Mutational analysis of a minibinder against a bacterial PIN domain-containing protein

The target was a bacterial PIN domain-containing protein with the sequence MPREKHRVILDTNILVSFLLSKDLSKVDQLLKDGKLALLFSQELLDEFLEVAQRPKFKKYFSTKDLQSLISKIRTKGEFVLVTSSFELCRDHKDNFLLALANDGRASHLITGDKDLLVLEKLNQTEILTISDYLAQK

The starting minibinder had the sequence DKEAINFALKQKYLVKAYKVLLDKYEEEGGSAQEAKRLTISPPKEDVEEELKRVKPKQRPYVEELLELAREASKPVPTEDRRAVLRRALAVAQ

Backbone model:
């Protein structure tokens, strides 16, 4: 049976983890099959870049590693204009992820953040870990 | 029109990413010539080609989004930036 294309948000820490591990193989497979659209906002990209430049992470990846991930974001990403405001979480960073999920009509928000995971769902958006998401596939 | 909006947003959203790439490349000892090959802004020709594909009705909206992309390195208050983006979206409707 045909599957609906997933509209997925990867939180900042997931993106940094992919940058550091240099292993996007499982996500790459889904992107190549056209089963997955990755959603981005200005806030998400700015946070990812800020975190990646911290001294504890910066020394563990090369320019080529970052260029590879940015190139994939550019070619496979869907860029969303976010206008919604949310105050469901205490951390402002978490609220912009919920706003992106709402305005981008995300099917999945993949995160390790317990403040987001406790919500389980926001409207049509399932909130889950990368391990749980990949287990469904 | 969604494609034109996504093109403009992509240019705006990735400006900082490419500045970070260039800075890191130079920190690793890269040459100025090699840094130019990492230039993240599309060539002017590519931008002009995409603008030719934009319907005249949507062009002012796309140009406003590109202007916002040009301002990405400027220190602007978040509320002012959101207000400009909301106006651009309203014009596109």
């Amino acid at each position: 049976m045909p599957r609906e294309k997933h509209r997925v948000i990867l939180d900042t820490n997931i993106l940094v983890s992919f940058l550091l591990s240099k292993d996007l193989s499982k996500v790459d497979q889904l992107l190549k099959d056209g089963k997955l659209a990755l959603l981005f906002s200005q806030e998400l990209l700015d946070e990812f870049l800020e975190v990646a430049q911290r001294p504890k992470f910066k020394k563990y990846f090369s320019t080529k590693d970052l260029q590879s991930l940015i190139s994939k974001i550019r070619t496979k990403g869907e860029f969303v204009l976010v206008t919604s405001s949310f105050e469901l979480c205490r951390d402002h960073k978490d609220n912009f992820l919920l706003a992106l999920a709402n305005d981008g009509r995300a099917s999945h928000l993949i995160t390790g953040d317990k403040d987001l995971l406790v919500l389980e769902k926001l409207n049509q958006t399932e909130i889950l870990t990368i391990s749980d998401y990949l287990a469904q596939k | 029109d969604k494609e034109a909006i996504n093109f403009a947003l992509k240019q705006k959203y990735l400006v900082k990413a490419y500045k970070v790439l260039l800075d890191k490349y130079e920190e690793e000892g890269g040459s100025a010539q090699e840094a130019k090959r990492l230039t993240i802004s599309p060539p002017k020709e590519d931008v002009e080609e995409e603008l030719k594909r934009v319907k005249p009705k949507q062009r002012p909206y796309v140009e406003e989004l590109l202007e916002l992309a040009r301002e990405a390195s400027k220190p602007v208050p978040t509320e002012d930036r959101r207000a400009v983006l909301r106006r651009a979206l309203a014009v596109a409707q």

However plausible, the structures and binding effects described here were computed, not measured.

The first mutant modelled was N6W with Y13V, and it appeared to impair binding severely. In the starting binder, N6 had lain against target F79 and hydrogen-bonded to its backbone. Y13, on the first helix, had touched target S41, Q42, L45 and F79 and bonded to the V80 backbone. The mutant could not be placed reliably, perhaps because valine underfilled this site or tryptophan crowded F79. The starting sequence remained the working design.

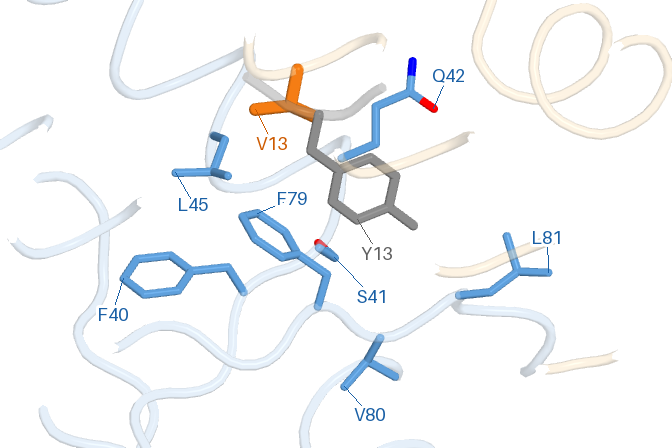
Y13V near target Q42, L45, F79 and V80, with the old side chain gray, the new one orange and target residues blue. Here and below, any dashes link polar atoms that lie close in one sampled model; the description keeps to bonds found in a majority of the models.

The bottom line on Y18F, P42F and R81L was much poorer predicted binding. Binder Y18 had only grazed target R74, while P42 and R81 had made no lasting contact. The mutant's position was uncertain, and the former contacts did not explain the loss.

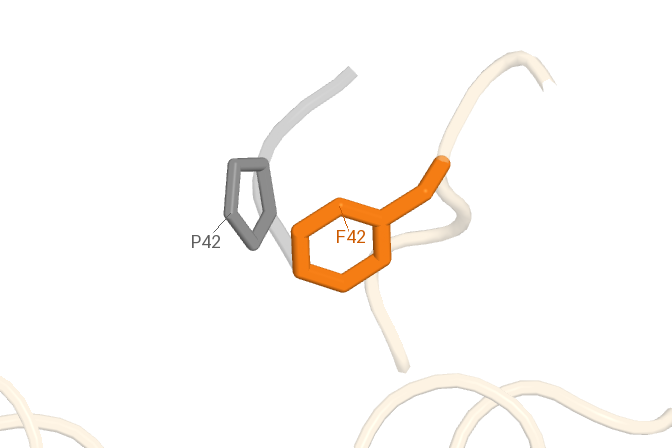
P42F laid onto the earlier design's pose, with no target residue close enough to draw.

With K10M, Y18G and E28F, the binder's predicted hold loosened sharply, and no dependable complex emerged. Binder K10 had rested on target R74 and F79, and E28 had hydrogen-bonded to the backbone and side chain of target T63. Phenylalanine cannot make those bonds, and glycine at position 18 may also have destabilized the first helix.

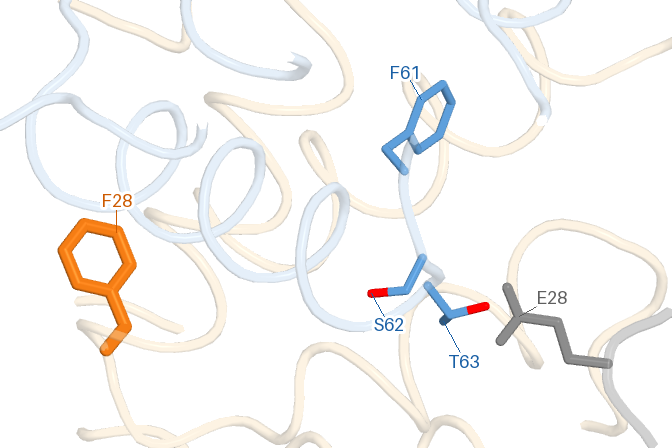
E28F laid onto the earlier pose, beside target F61, S62 and T63.

The mutant carrying K10V and K12A, modelled with the target, was seemingly a far weaker binder and had no well-defined placement. Binder K12 had merely brushed target Q42, so the likelier cost lay at position 10, where a short, branched valine may not have reached target R74 and F79.

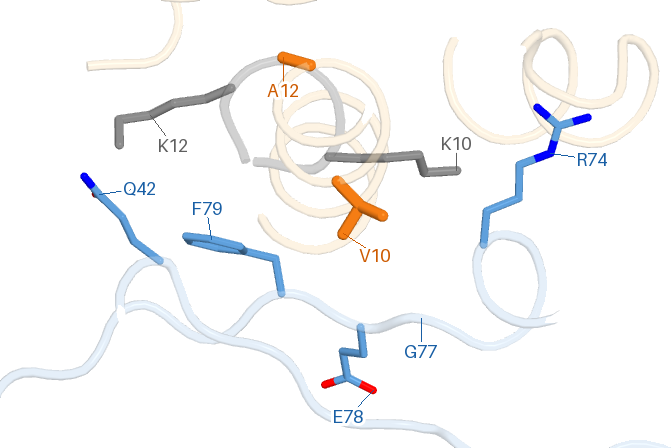
K10V and K12A with target Q42, R74 and F79.

In our computational screen, L14I with K16H was predicted to weaken binding. Binder L14 had leaned on target R74, and K16 on target L49. The new contacts could not be established, but both replacements favor helices less, and histidine lacks lysine's flexible hydrocarbon stem.

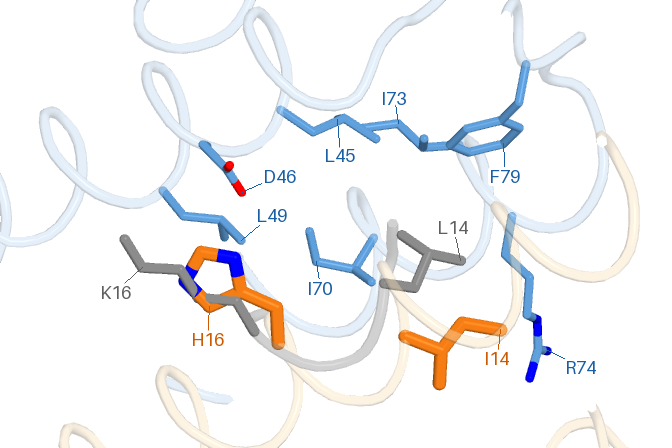
L14I and K16H with target D46, L49, I70 and R74.

Modelled next were K2Q, Y13H and R82Q, which appeared to impair binding greatly. Replacing binder K2 removed a positive charge near target R105, in principle a benefit, and R82 had lacked a stable target partner. No trustworthy arrangement was found, possibly because the smaller, polar histidine at position 13 suited target L45 and F79 poorly.

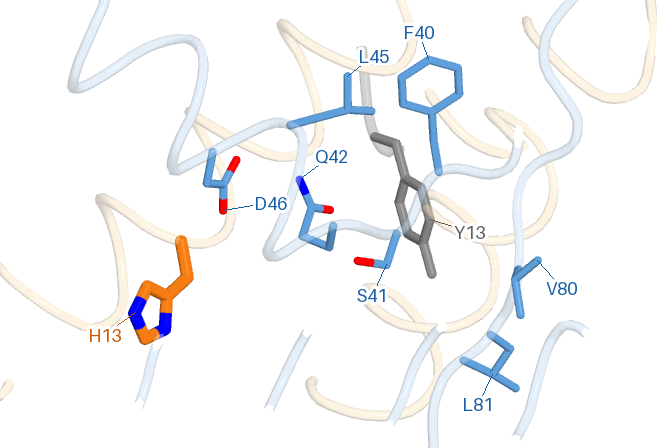
Y13H superimposed on the earlier pose, near target S41, Q42, L45 and V80.

For K16V, V20H and L38Q, the computed verdict was much poorer binding. Binder K16 and V20 had both covered target L49, with V20 also meeting Q53, while L38 had skimmed target T63 and Q67. The complex was left ill defined. A bulkier, more polar histidine may have fitted badly against hydrophobic L49.

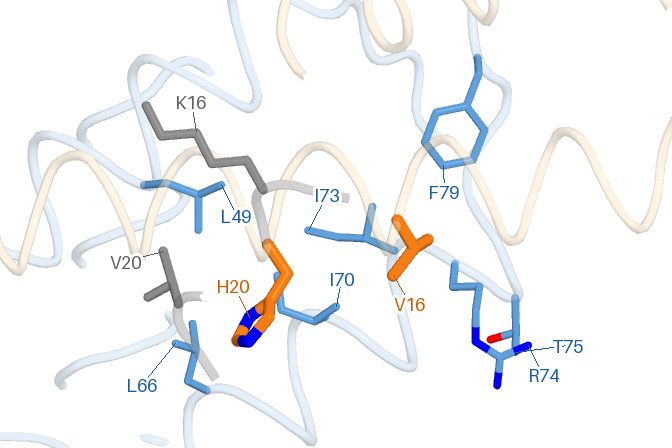
V20H and K16V laid onto the earlier pose, with target L49, L66 and I70.

With K12S and E28V, the modelled grip on the target slackened greatly, leaving no credible binding geometry. Binder K12 had offered little contact, but valine at position 28 could not accept glutamate's hydrogen bonds from target T63, which plausibly freed that end of the helix.

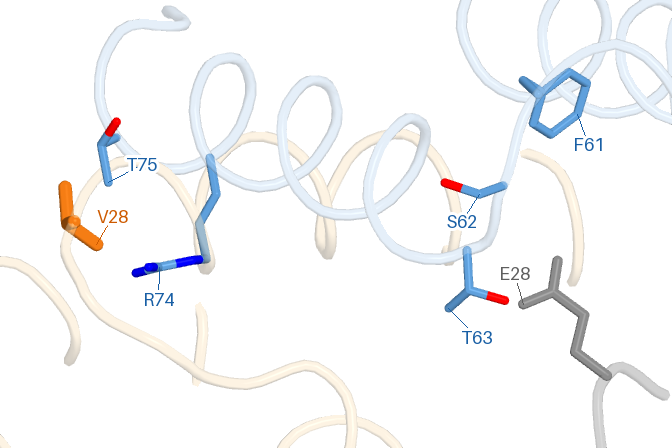
E28V overlaid on the earlier pose, near target F61, S62 and T63.

The T39I, Q58Y and P77V mutant seemed, in the model, about the same as a binder. None of these positions engaged the target consistently before or after. Elsewhere, binder K16 gained packing and a salt bridge with target D46, without evident net benefit, and the mutations were not retained.

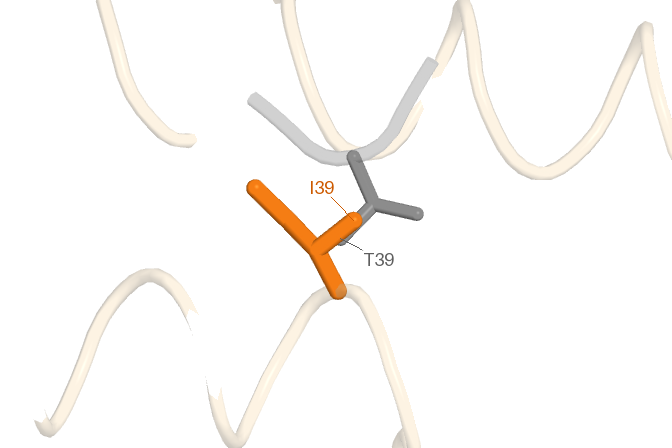
T39I, with no target residue near enough to show.

The screen predicted that R82M with R86E would weaken binding considerably. Neither arginine, both on the binder's fourth helix, had held a steady target contact, and the mutant could not be positioned with confidence. The contacts offered no explanation, although the shift in charge may have disturbed the binder itself.

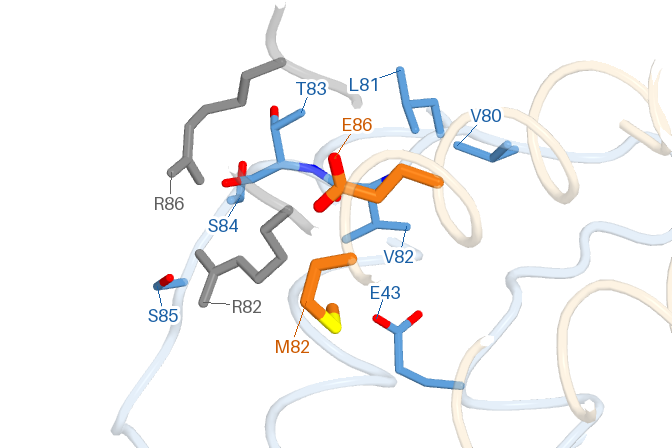
R82M and R86E laid onto the earlier pose, with target E43 and V80 to S85.

When K10A, L21F and R82A were modelled, they appeared to impair binding heavily. Binder L21 had fitted against target L66 and Q67, where a rigid ring may have been too large, and alanine at position 10 removed most of the chain that had met target R74 and F79. Without a reliable complex, neither explanation could be confirmed.

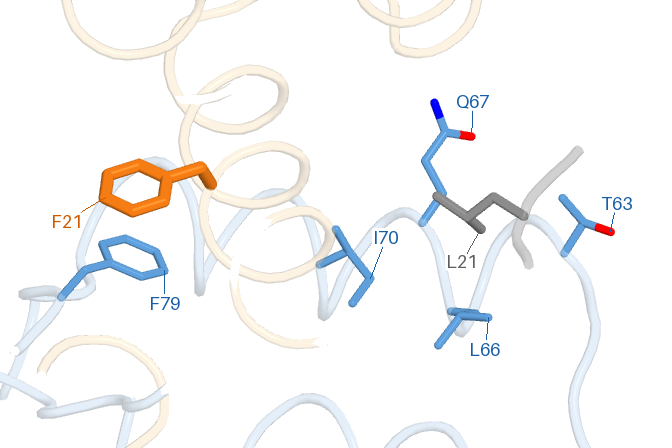
L21F superimposed on the earlier pose, beside target T63, L66, Q67 and I70.

The net result of L9M, K10F and Y61I was far poorer predicted binding, with no settled placement. Binder L9 had nestled against target F79, V80 and L81, whereas Y61 had no regular partner on the target. Methionine, valine, alanine and phenylalanine at position 10 had now all accompanied losses, suggesting a preference for lysine, although none was tested alone.

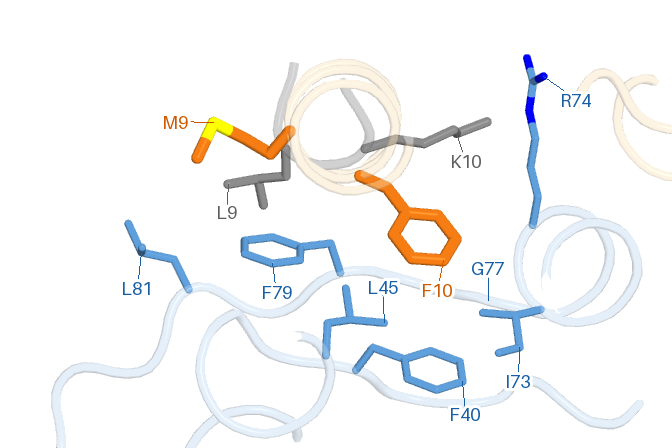
K10F and L9M with target I73, R74, F79 and L81.

With Q11L, Y13F and P42F, the binder's predicted hold tightened, and this mutant became the working design. Lacking tyrosine's hydroxyl, F13 gave up the bond to target V80 and the contacts with S41 and Q42. It kept L45 and F79 and gained L49, I70 and I73. A large, wholly nonpolar ring probably suited this hydrophobic patch, consistent with the earlier losses involving valine and histidine.

In the same mutant, binder F42 came to lie on target R74, while position 11 stayed out of steady contact. Binder K16 exchanged its packing on target L49 for a salt bridge to D46, and the binder's T39 backbone bonded to target Q67. No single mutation could be credited, and P42F had previously appeared in a much poorer combination.

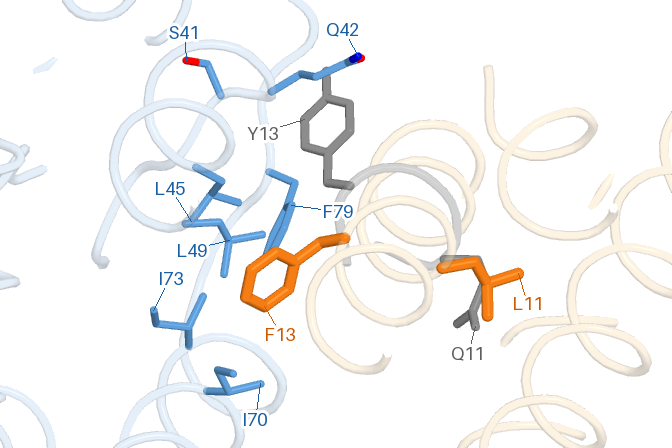
Y13F and Q11L with target L45, L49, I70, I73 and F79.

Modelled in complex, the K12S, L14F and E28S mutant seemed a weaker binder than the new working design and was set aside. F14 preserved leucine's contact with target R74, but S12 no longer brushed Q42, and S28 lost the hydrogen bonds to T63. Binder L9 also shifted from target V80 to Q42. Serine was probably too short to replace glutamate, so polarity alone did not seem sufficient at position 28.

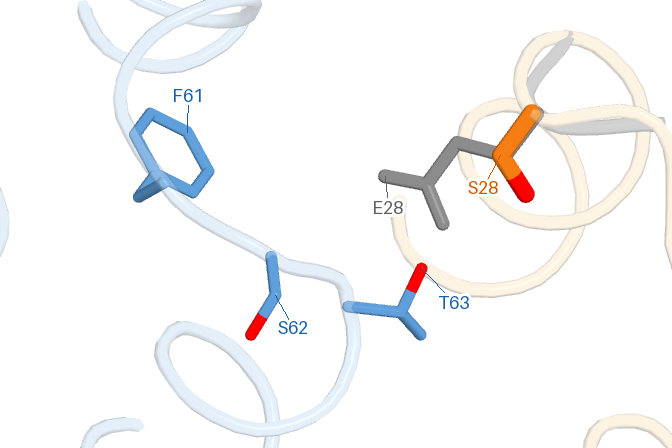
E28S beside target F61, S62 and T63.

In the screen, E34N with K74G was predicted to strengthen binding greatly, and both mutations joined the working design. Neither of these binder loop positions touched the target consistently before or after, and the bond from the binder's T39 backbone to target Q67 was lost. The contacts therefore did not explain the gain. Asparagine and glycine tolerate unusual backbone turns, so they may have relieved strain in the loops.

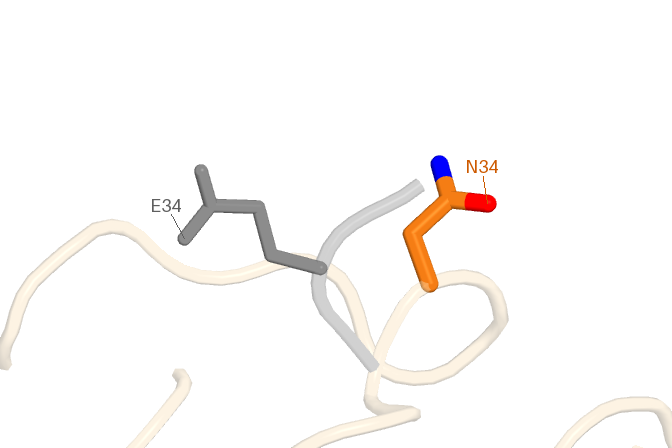
E34N, with the old binder laid onto the new pose and no target residue close enough to draw.

The next case modelled was A4I with L22K, which appeared to impair binding markedly and was discarded. Binder A4 had lightly touched target F79, V80 and L81, whereas I4 made no lasting contact, nor did either residue at position 22. Binder K10 gained a hydrogen bond to the target's R74 backbone, but the backbones of binder R37 and S41 lost their bonds to target Q67 and R74, suggesting that their loop had shifted.

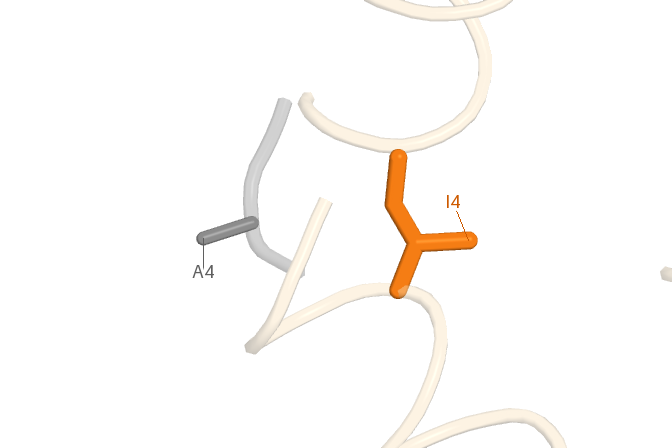
A4I, with the old binder overlaid on the new pose and no target residue within drawing range.

The bottom line on K57E, E71S and L89F was much poorer computed binding, so the working design stood. These positions, on the binder's third and fourth helices, had no stable target contacts in either form. Any cause was presumably indirect, perhaps involving the stability of the fold.

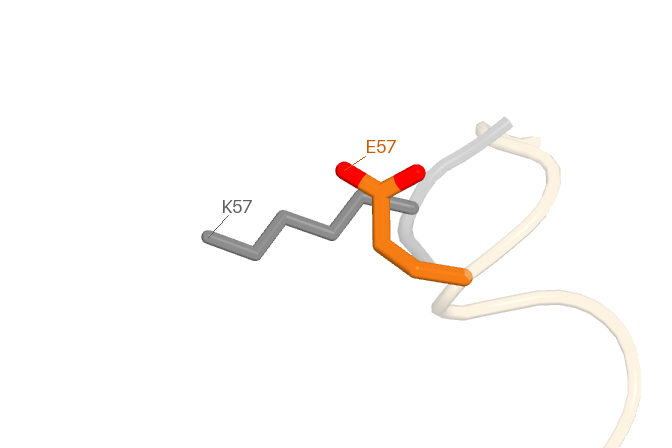
K57E, with no target residue close enough to appear.

With A69V and A88L, the expected hold on the target loosened substantially, and neither was kept. Neither site engaged the target steadily before or after, yet the binder's R37 backbone lost its bond to target Q67. Larger side chains on the third and fourth helices may have altered the packing that supported this loop.

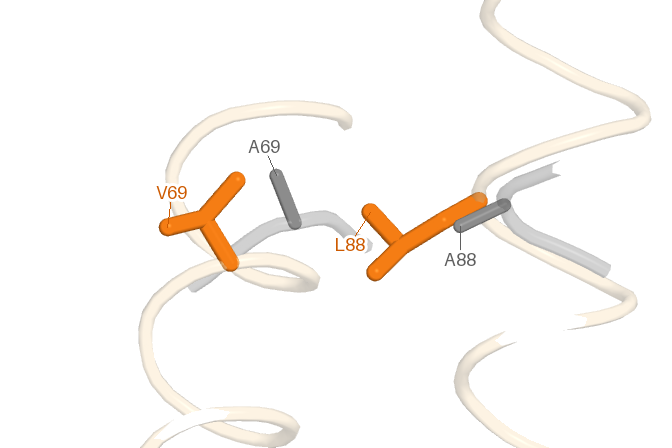
A69V and A88L, with no target residue near enough to draw.

The best design overall carried Q11L, Y13F, E34N, P42F and K74G. It was predicted to bind far better than the starting design, through a confidently modelled interface.

Its sequence was DKEAINFALKLKFLVKAYKVLLDKYEEEGGSAQNAKRLTISFPKEDVEEELKRVKPKQRPYVEELLELAREASGPVPTEDRRAVLRRALAVAQ

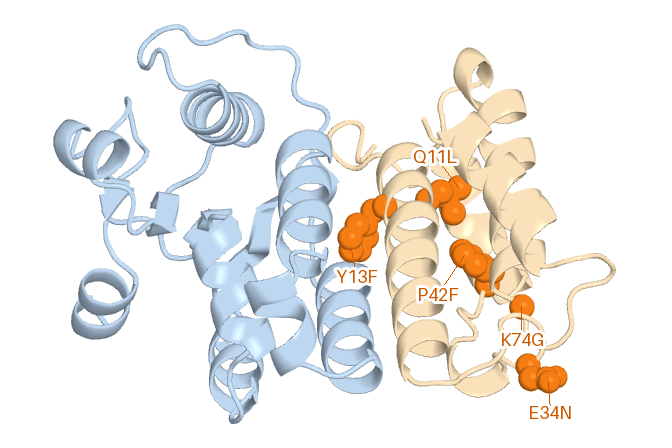
The whole final complex, with the target pale blue, the binder pale orange and side chains that differ from the start as orange spheres.

Taken together, the predictions favored a binder helix with a nonpolar face, centered on a hydroxyl-free aromatic ring at position 13 against target L45, L49, I70, I73 and F79. Binder L9 covered target F79 to L81, K10 lay on F79 and L14 on R74, while the aliphatic A17, V20 and L21 spanned target L49, L66 and I70. Long, charged side chains were favored around this core: binder K16 paired with target D46, E27 with K58, K24 with the backbones of K58 and F61, and E28 with T63. The backbones of binder R37 and S41 added bonds to target Q67 and R74, and the loops fared best with asparagine at 34 and glycine at 74 together.

The predictions argued against a small or polar residue at binder position 13, nonpolar replacements for K10, added bulk at 20 or 21, and loss of glutamate at 28. They also advised caution in changing charge or size on the supporting helices, even away from the interface. Because every mutant combined several mutations, each of these preferences remained an inference.